User: The target is a stress responsive A/B barrel domain from Gammaproteobacteria: MMKHIVLLQFKESLTAQEIKEAFILLEGLGKTIPQIKSFKCGKYDSNEGMNHGFEYGFEIEFDNAEDRDIYLFHPDHVAVAGKVIPLLKNGTDSLMAFDYDPTKGL
The starting nanobody, numbered sequentially rather than by an antibody scheme, is: DVQLQASGGGSVQAGGSLRLSCVASQNVFNKYLAGWYRQVPGSQRERVALIKGGRTNYAGSVEGRFTISRDNAKNSIYLQMNNLKPEDSAVYYCRALYKGDYWGQGTQVTVSS

Modelled complex:
């Protein structure tokens, strides 16, 4: 199993609807990339305030690292990335990705 | 903003080699995705070779014949194309994705049989 967690900081000028449309594009990848087993997303929801300006995130589940790599280089993913990354405050400097296998532990 | 300038195209006989270069006006090739695409008239641009996170990825039709490389000190990426075939004839575009989606204006490669 492979978890792919992504945190995003959008430009302050974006509306909630524009952010939602970006996530609709991301979620839509599950229709054309069979390696995507699960897609979930949401808004930061904590008074702790330790999100460092990253107000939104999504999580994708893959069977393994090879399937995650197929996704990362898949033409449809690259096309959606080309539409979403320019909406971020500082491009990929406003994107944090964290991938791990939760069944392996440390 | 960011400009990408592709060069190194030309005409070559089948079996020949060419090296494409793309220079960026800023450091953008090591930020997320950099690479080469190609397009023949009437078709969509297709992936040729990508560098992402220190990893390379090639279209099956060019694997073993083409090599992408990156020189961060020169803000440049390259495509070494060996054993060229007439099917490789296309306009080749370099790309970087960082704060924007940046494309070069293209360089023509023509391979004659």
How does it sit?

Advisor: All structures and binding changes here are computed, with none measured in a lab. The nanobody lies across a largely helical patch. In CDR2, its Leu50, Lys52, Arg55 and Asn57 surround target Phe73, and Arg55 forms a salt bridge with target Asp69. In CDR1, Lys31, Tyr32 and Leu33 cover target Val78, Ala81, Ile85 and Thr92. In CDR3, Leu97 rests on the same helical face, while Tyr98 and Lys99 meet the target stretch from Asn90 to Asp93.

User: Taking the best design so far as the reference each time, should I prioritize threonine in place of Leu50?

Advisor: No, predicted binding falls. Leucine rests against target Phe73, whereas threonine makes no lasting contact, and binder Asn57 also leaves that ring. The shorter, more polar side chain probably leaves a hydrophobic surface poorly covered.

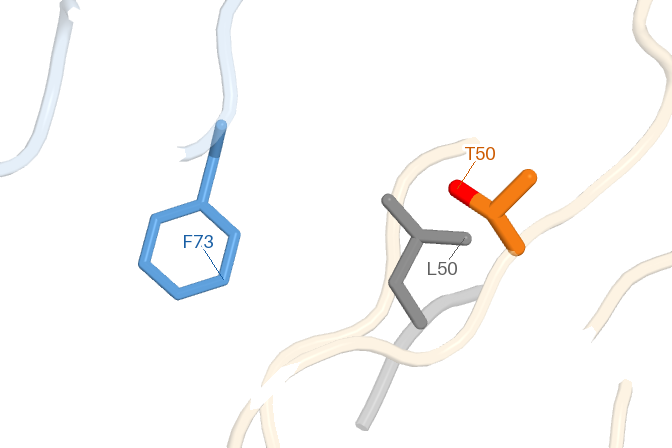
Threonine in place of Leu50 near target Phe73, with the old side chain gray, the new one orange and target residues blue. Only one of the repeated predictions is pictured each time, with dashes for its possible hydrogen bonds; some don't hold up in repeat predictions, and the text doesn't count them.

User: Does the mutant with aspartate in place of Gly100 bind more tightly?

Advisor: Yes, it is predicted to bind more tightly, and it becomes the reference. Both residues only graze target Pro86, so the contacts don't explain the gain. Replacing flexible glycine may steady CDR3.

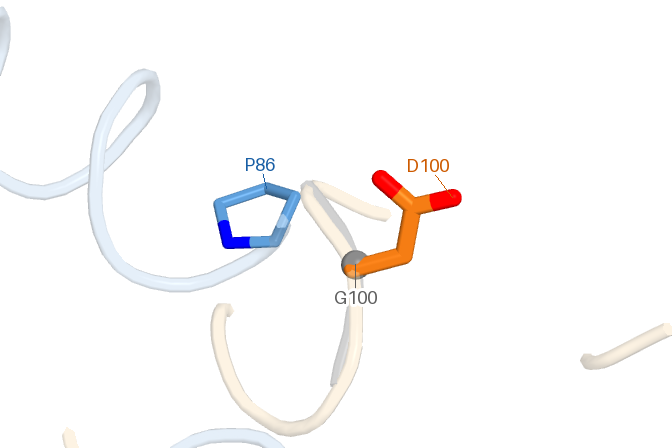
Aspartate in place of Gly100, beside target Pro86.

User: What is the net effect of arginine in place of Lys52?

Advisor: Essentially none is predicted, so lysine stays. Lysine touches target Phe73 and hydrogen-bonds to the backbone of target Leu72. Arginine gives up that bond but leans on both residues, perhaps an even trade.

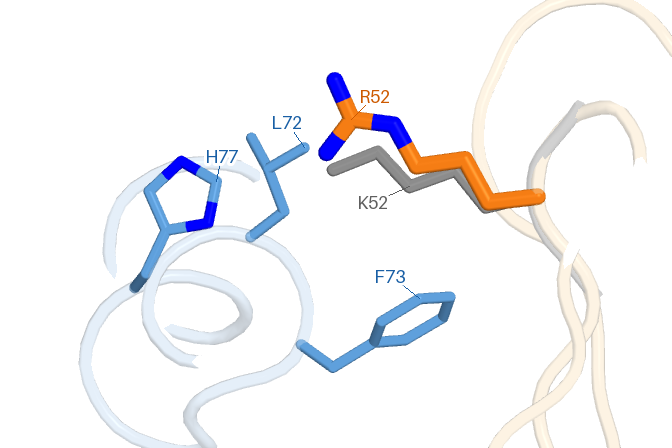
Arginine in place of Lys52, with target Leu72, Phe73 and His77.

User: Would histidine in place of Lys52 bind better or worse?

Advisor: Better in the prediction, and this mutant is the new reference. Histidine keeps the contact with target Phe73, though the bond to target Leu72 goes and binder Leu97 loses target Ala81 and Gly82. A compact ring may suit the aromatic neighbor better than a long charged chain.

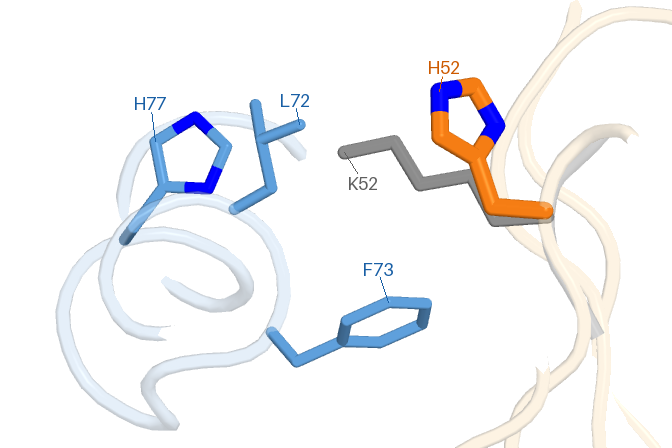
Histidine in place of Lys52, with target Leu72, Phe73 and His77.

User: Would lysine in place of Leu50 strengthen the grip?

Advisor: No, the modelled grip weakens sharply. Where leucine sits against target Phe73, lysine only skims it and target Val78, and binder Asn57 again loses the ring. A charge is probably costly in these hydrophobic surroundings.

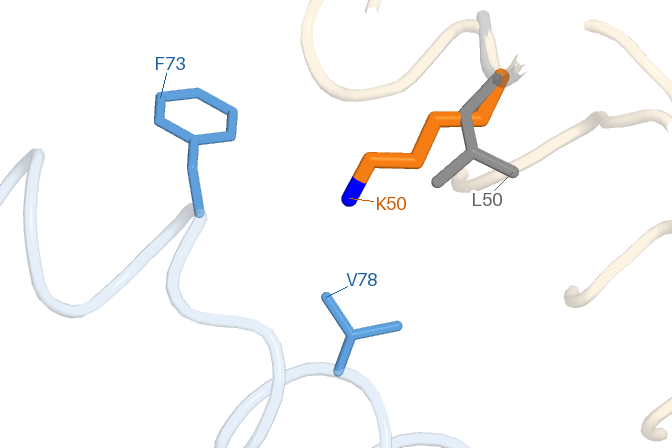
Lysine in place of Leu50 near target Phe73 and Val78, with the old binder laid onto the new pose.

User: Which way does binding move with valine in place of Arg95?

Advisor: Downward, by the prediction. Arginine only brushes target Val78 and Gly82, and valine has no persistent contact. Such light contact hardly explains the loss, so arginine may also support CDR3's shape.

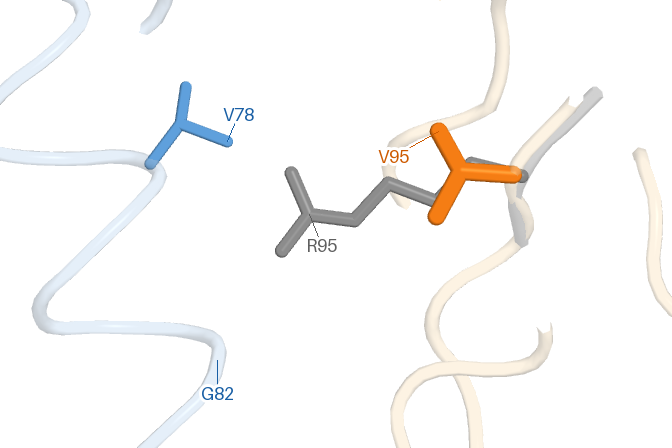
Valine in place of Arg95, with target Val78 and Gly82.

User: Is phenylalanine in place of Leu33 worth prioritizing?

Advisor: Yes, predicted binding rises, and the replacement joins Asp100 and His52 in the reference. Leucine by now touches target Phe73 and Val78. Phenylalanine keeps both and reaches target Leu72, probably filling this hydrophobic area more fully. Nearby, binder Leu97 trades target Ile85 for Gly82.

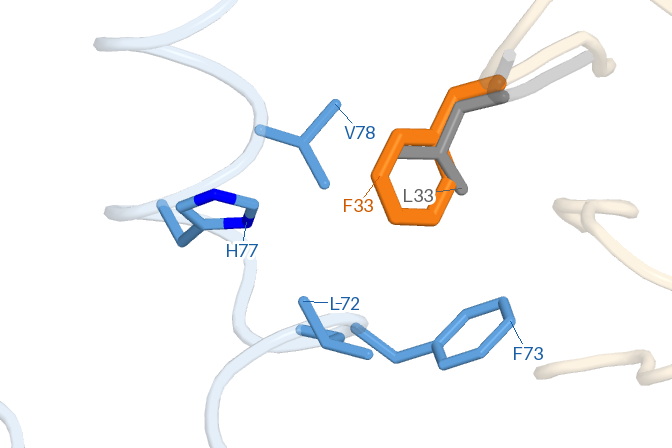
Phenylalanine in place of Leu33, with target Leu72, Phe73, His77 and Val78.

User: Does arginine in place of Tyr98 give tighter binding?

Advisor: No, the computed binding is weaker. Tyrosine lies against target Asp93, hydrogen-bonds to it, and pairs backbone to backbone with target Thr92. Arginine keeps that pairing, bonds further to Thr92 and forms a salt bridge with Asp93, as binder Lys31 and Lys99 now do too. Exposed charge pairs may not make up for the ring's close fit.

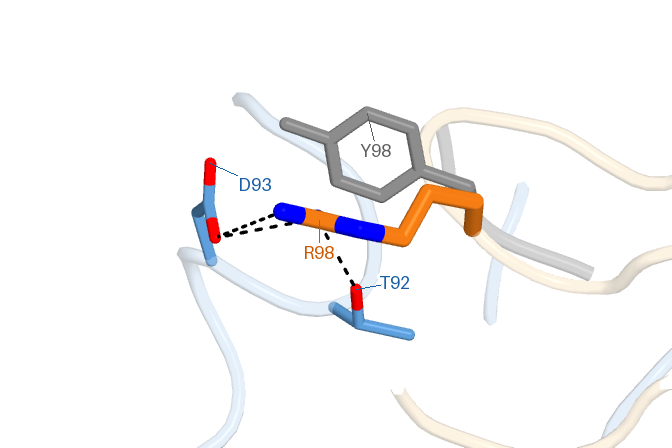
Arginine in place of Tyr98, with target Thr92 and Asp93.

User: What is the net effect of alanine in place of Arg95?

Advisor: A net loss in predicted binding. Arginine's faint contact with target Val78 and Gly82 disappears, and a new hydrogen bond from binder Arg47 to the backbone of target Phe73 doesn't offset the change. As with valine, the missing reach or charge may be responsible.

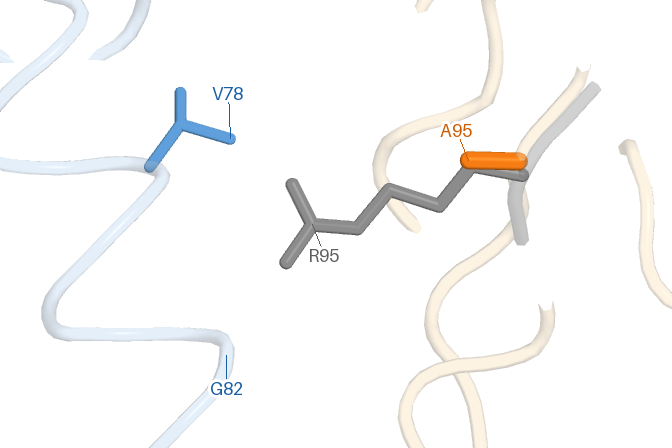
Alanine in place of Arg95, with target Val78 and Gly82.

User: Would isoleucine in place of Tyr32 do better or worse?

Advisor: It is predicted to be far worse than the reference. Tyrosine spans target Ala81, Ile85 and Thr92, while isoleucine misses Ala81. Binder His52 picks up target Leu72 and Leu97 regains target Ile85, but the broad ring seems to provide a fit that hydrophobicity alone cannot.

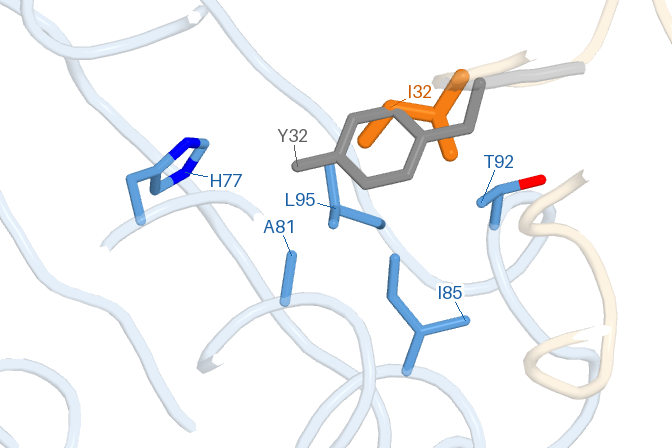
Isoleucine in place of Tyr32, with target residues including Ala81, Ile85 and Thr92.

User: Would isoleucine in place of Leu50 tighten the hold?

Advisor: No, modelled binding stays roughly where it was, and leucine is kept. Both touch target Phe73, suggesting that a nonpolar side chain of this size is what counts. Binder Lys31 loses its backbone hydrogen bond to target Thr92, as in several weaker mutants, so that loss alone is unlikely to explain them.

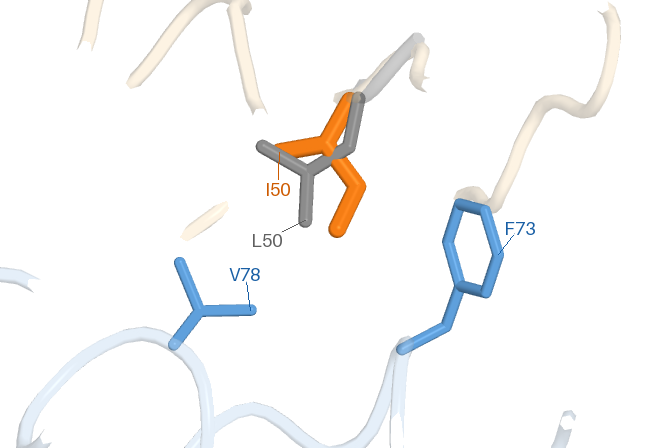
Isoleucine in place of Leu50, with target Phe73 and Val78.

User: In which direction does glutamate in place of Asp100 shift binding?

Advisor: Neither way, as predicted binding is about level, so aspartate remains. In the current reference, aspartate rests on target Pro86, while the longer glutamate just grazes it and target Lys11. The exact length of the acid seems to matter little.

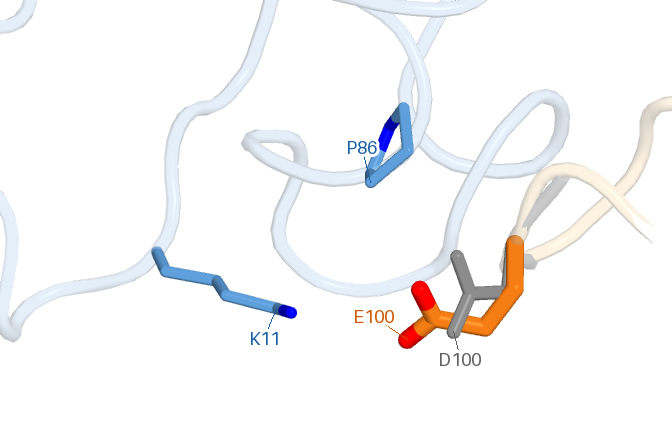
Glutamate in place of Asp100, with target Lys11 and Pro86.

User: Should leucine in place of Tyr98 be a priority?

Advisor: No, predicted binding falls steeply. The backbone pairing with target Thr92 survives, but both the hydrogen bond and the close fit to target Asp93 vanish. Arginine retains a polar link there and loses less, which suggests tyrosine's ring and hydroxyl both contribute.

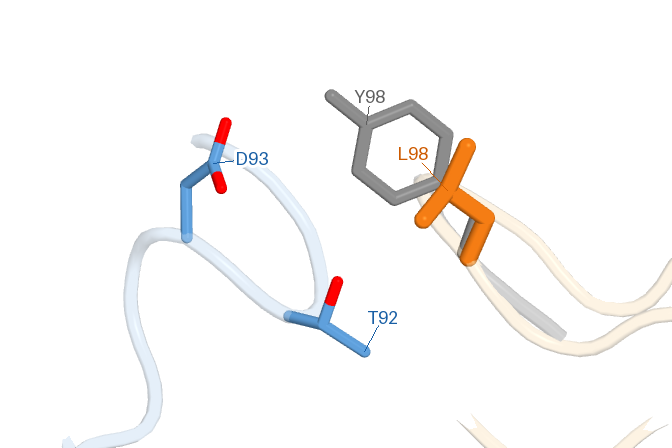
Leucine in place of Tyr98, with target Thr92 and Asp93.

User: Does the mutant with arginine in place of His52 bind more tightly?

Advisor: No, it is expected to bind more weakly. Either residue touches target Phe73, but with arginine, binder Phe33 loses target Leu72. This fits the earlier pattern of arginine matching lysine and histidine beating it, perhaps through compactness.

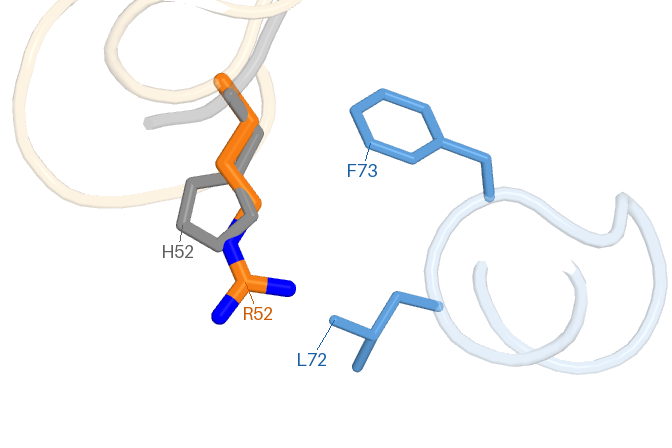
Arginine in place of His52, with target Leu72 and Phe73.

User: What does asparagine in place of Leu97 do overall?

Advisor: It brings a net loss in computed binding. Leucine lies against target Ala81 and Gly82, whereas asparagine makes only glancing contact with target Gly82 and Ile85. A polar amide is probably a poor match for this nonpolar helix face.

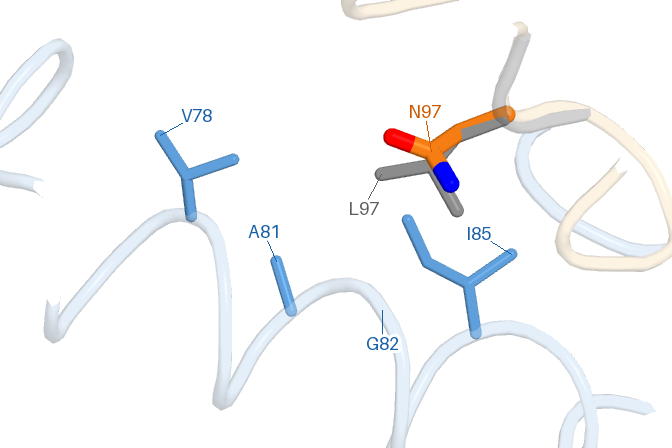
Asparagine in place of Leu97, with target Val78, Ala81, Gly82 and Ile85.

User: Would proline in place of Phe33 be better or worse?

Advisor: Far worse, according to the prediction. Phenylalanine covers target Leu72, Phe73 and Val78, but with proline the nanobody cannot be reliably placed, so no new contacts can be described. Proline removes the aromatic ring and may also distort the backbone.

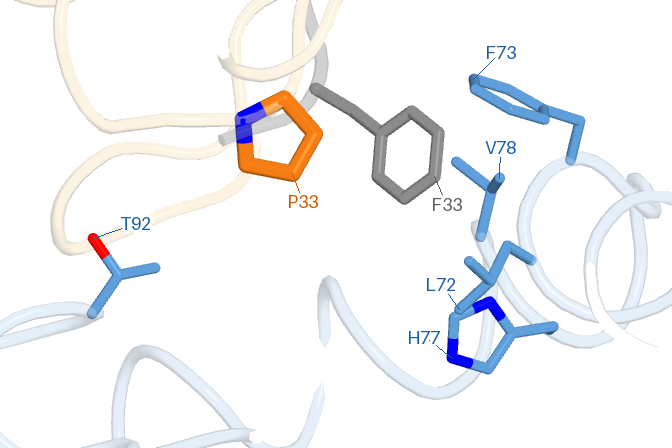
Proline in place of Phe33, with target residues including Leu72, Phe73 and Val78.

User: Which design is best overall?

Advisor: The one carrying Phe33, His52 and Asp100. It is predicted to bind far better than the start, with a confidently modelled interface.
Its sequence is: DVQLQASGGGSVQAGGSLRLSCVASQNVFNKYFAGWYRQVPGSQRERVALIHGGRTNYAGSVEGRFTISRDNAKNSIYLQMNNLKPEDSAVYYCRALYKDDYWGQGTQVTVSS

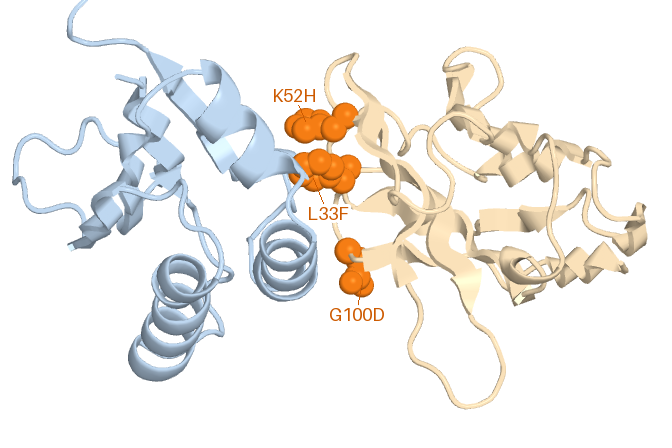
The whole final complex, with the target pale blue, the binder pale orange and side chains that differ from the start as orange spheres.

User: What does this target want from a binder?

Advisor: The predictions favor close, largely nonpolar coverage of target Leu72, Phe73 and Val78. On the binder, that means phenylalanine at 33, leucine or isoleucine at 50, and histidine rather than lysine or arginine at 52. Binder Arg55 and Asn57 also flank that patch, with Arg55 pairing with target Asp69, though neither is varied here.

Further along, they favor binder Tyr32 across target Ala81, Ile85 and Thr92, Leu97 against target Ala81 and Gly82, and Tyr98 at target Thr92 and Asp93. Binder position 95 does best with its arginine, and position 100 with an acidic residue near target Pro86.

The costliest predicted replacements are a positive charge at 50, proline at 33, and aliphatic side chains for the tyrosines at 32 and 98. Small polar residues at 50 or 97, short side chains at 95 and arginine at 98 are also disfavored, even though that last one adds salt bridges.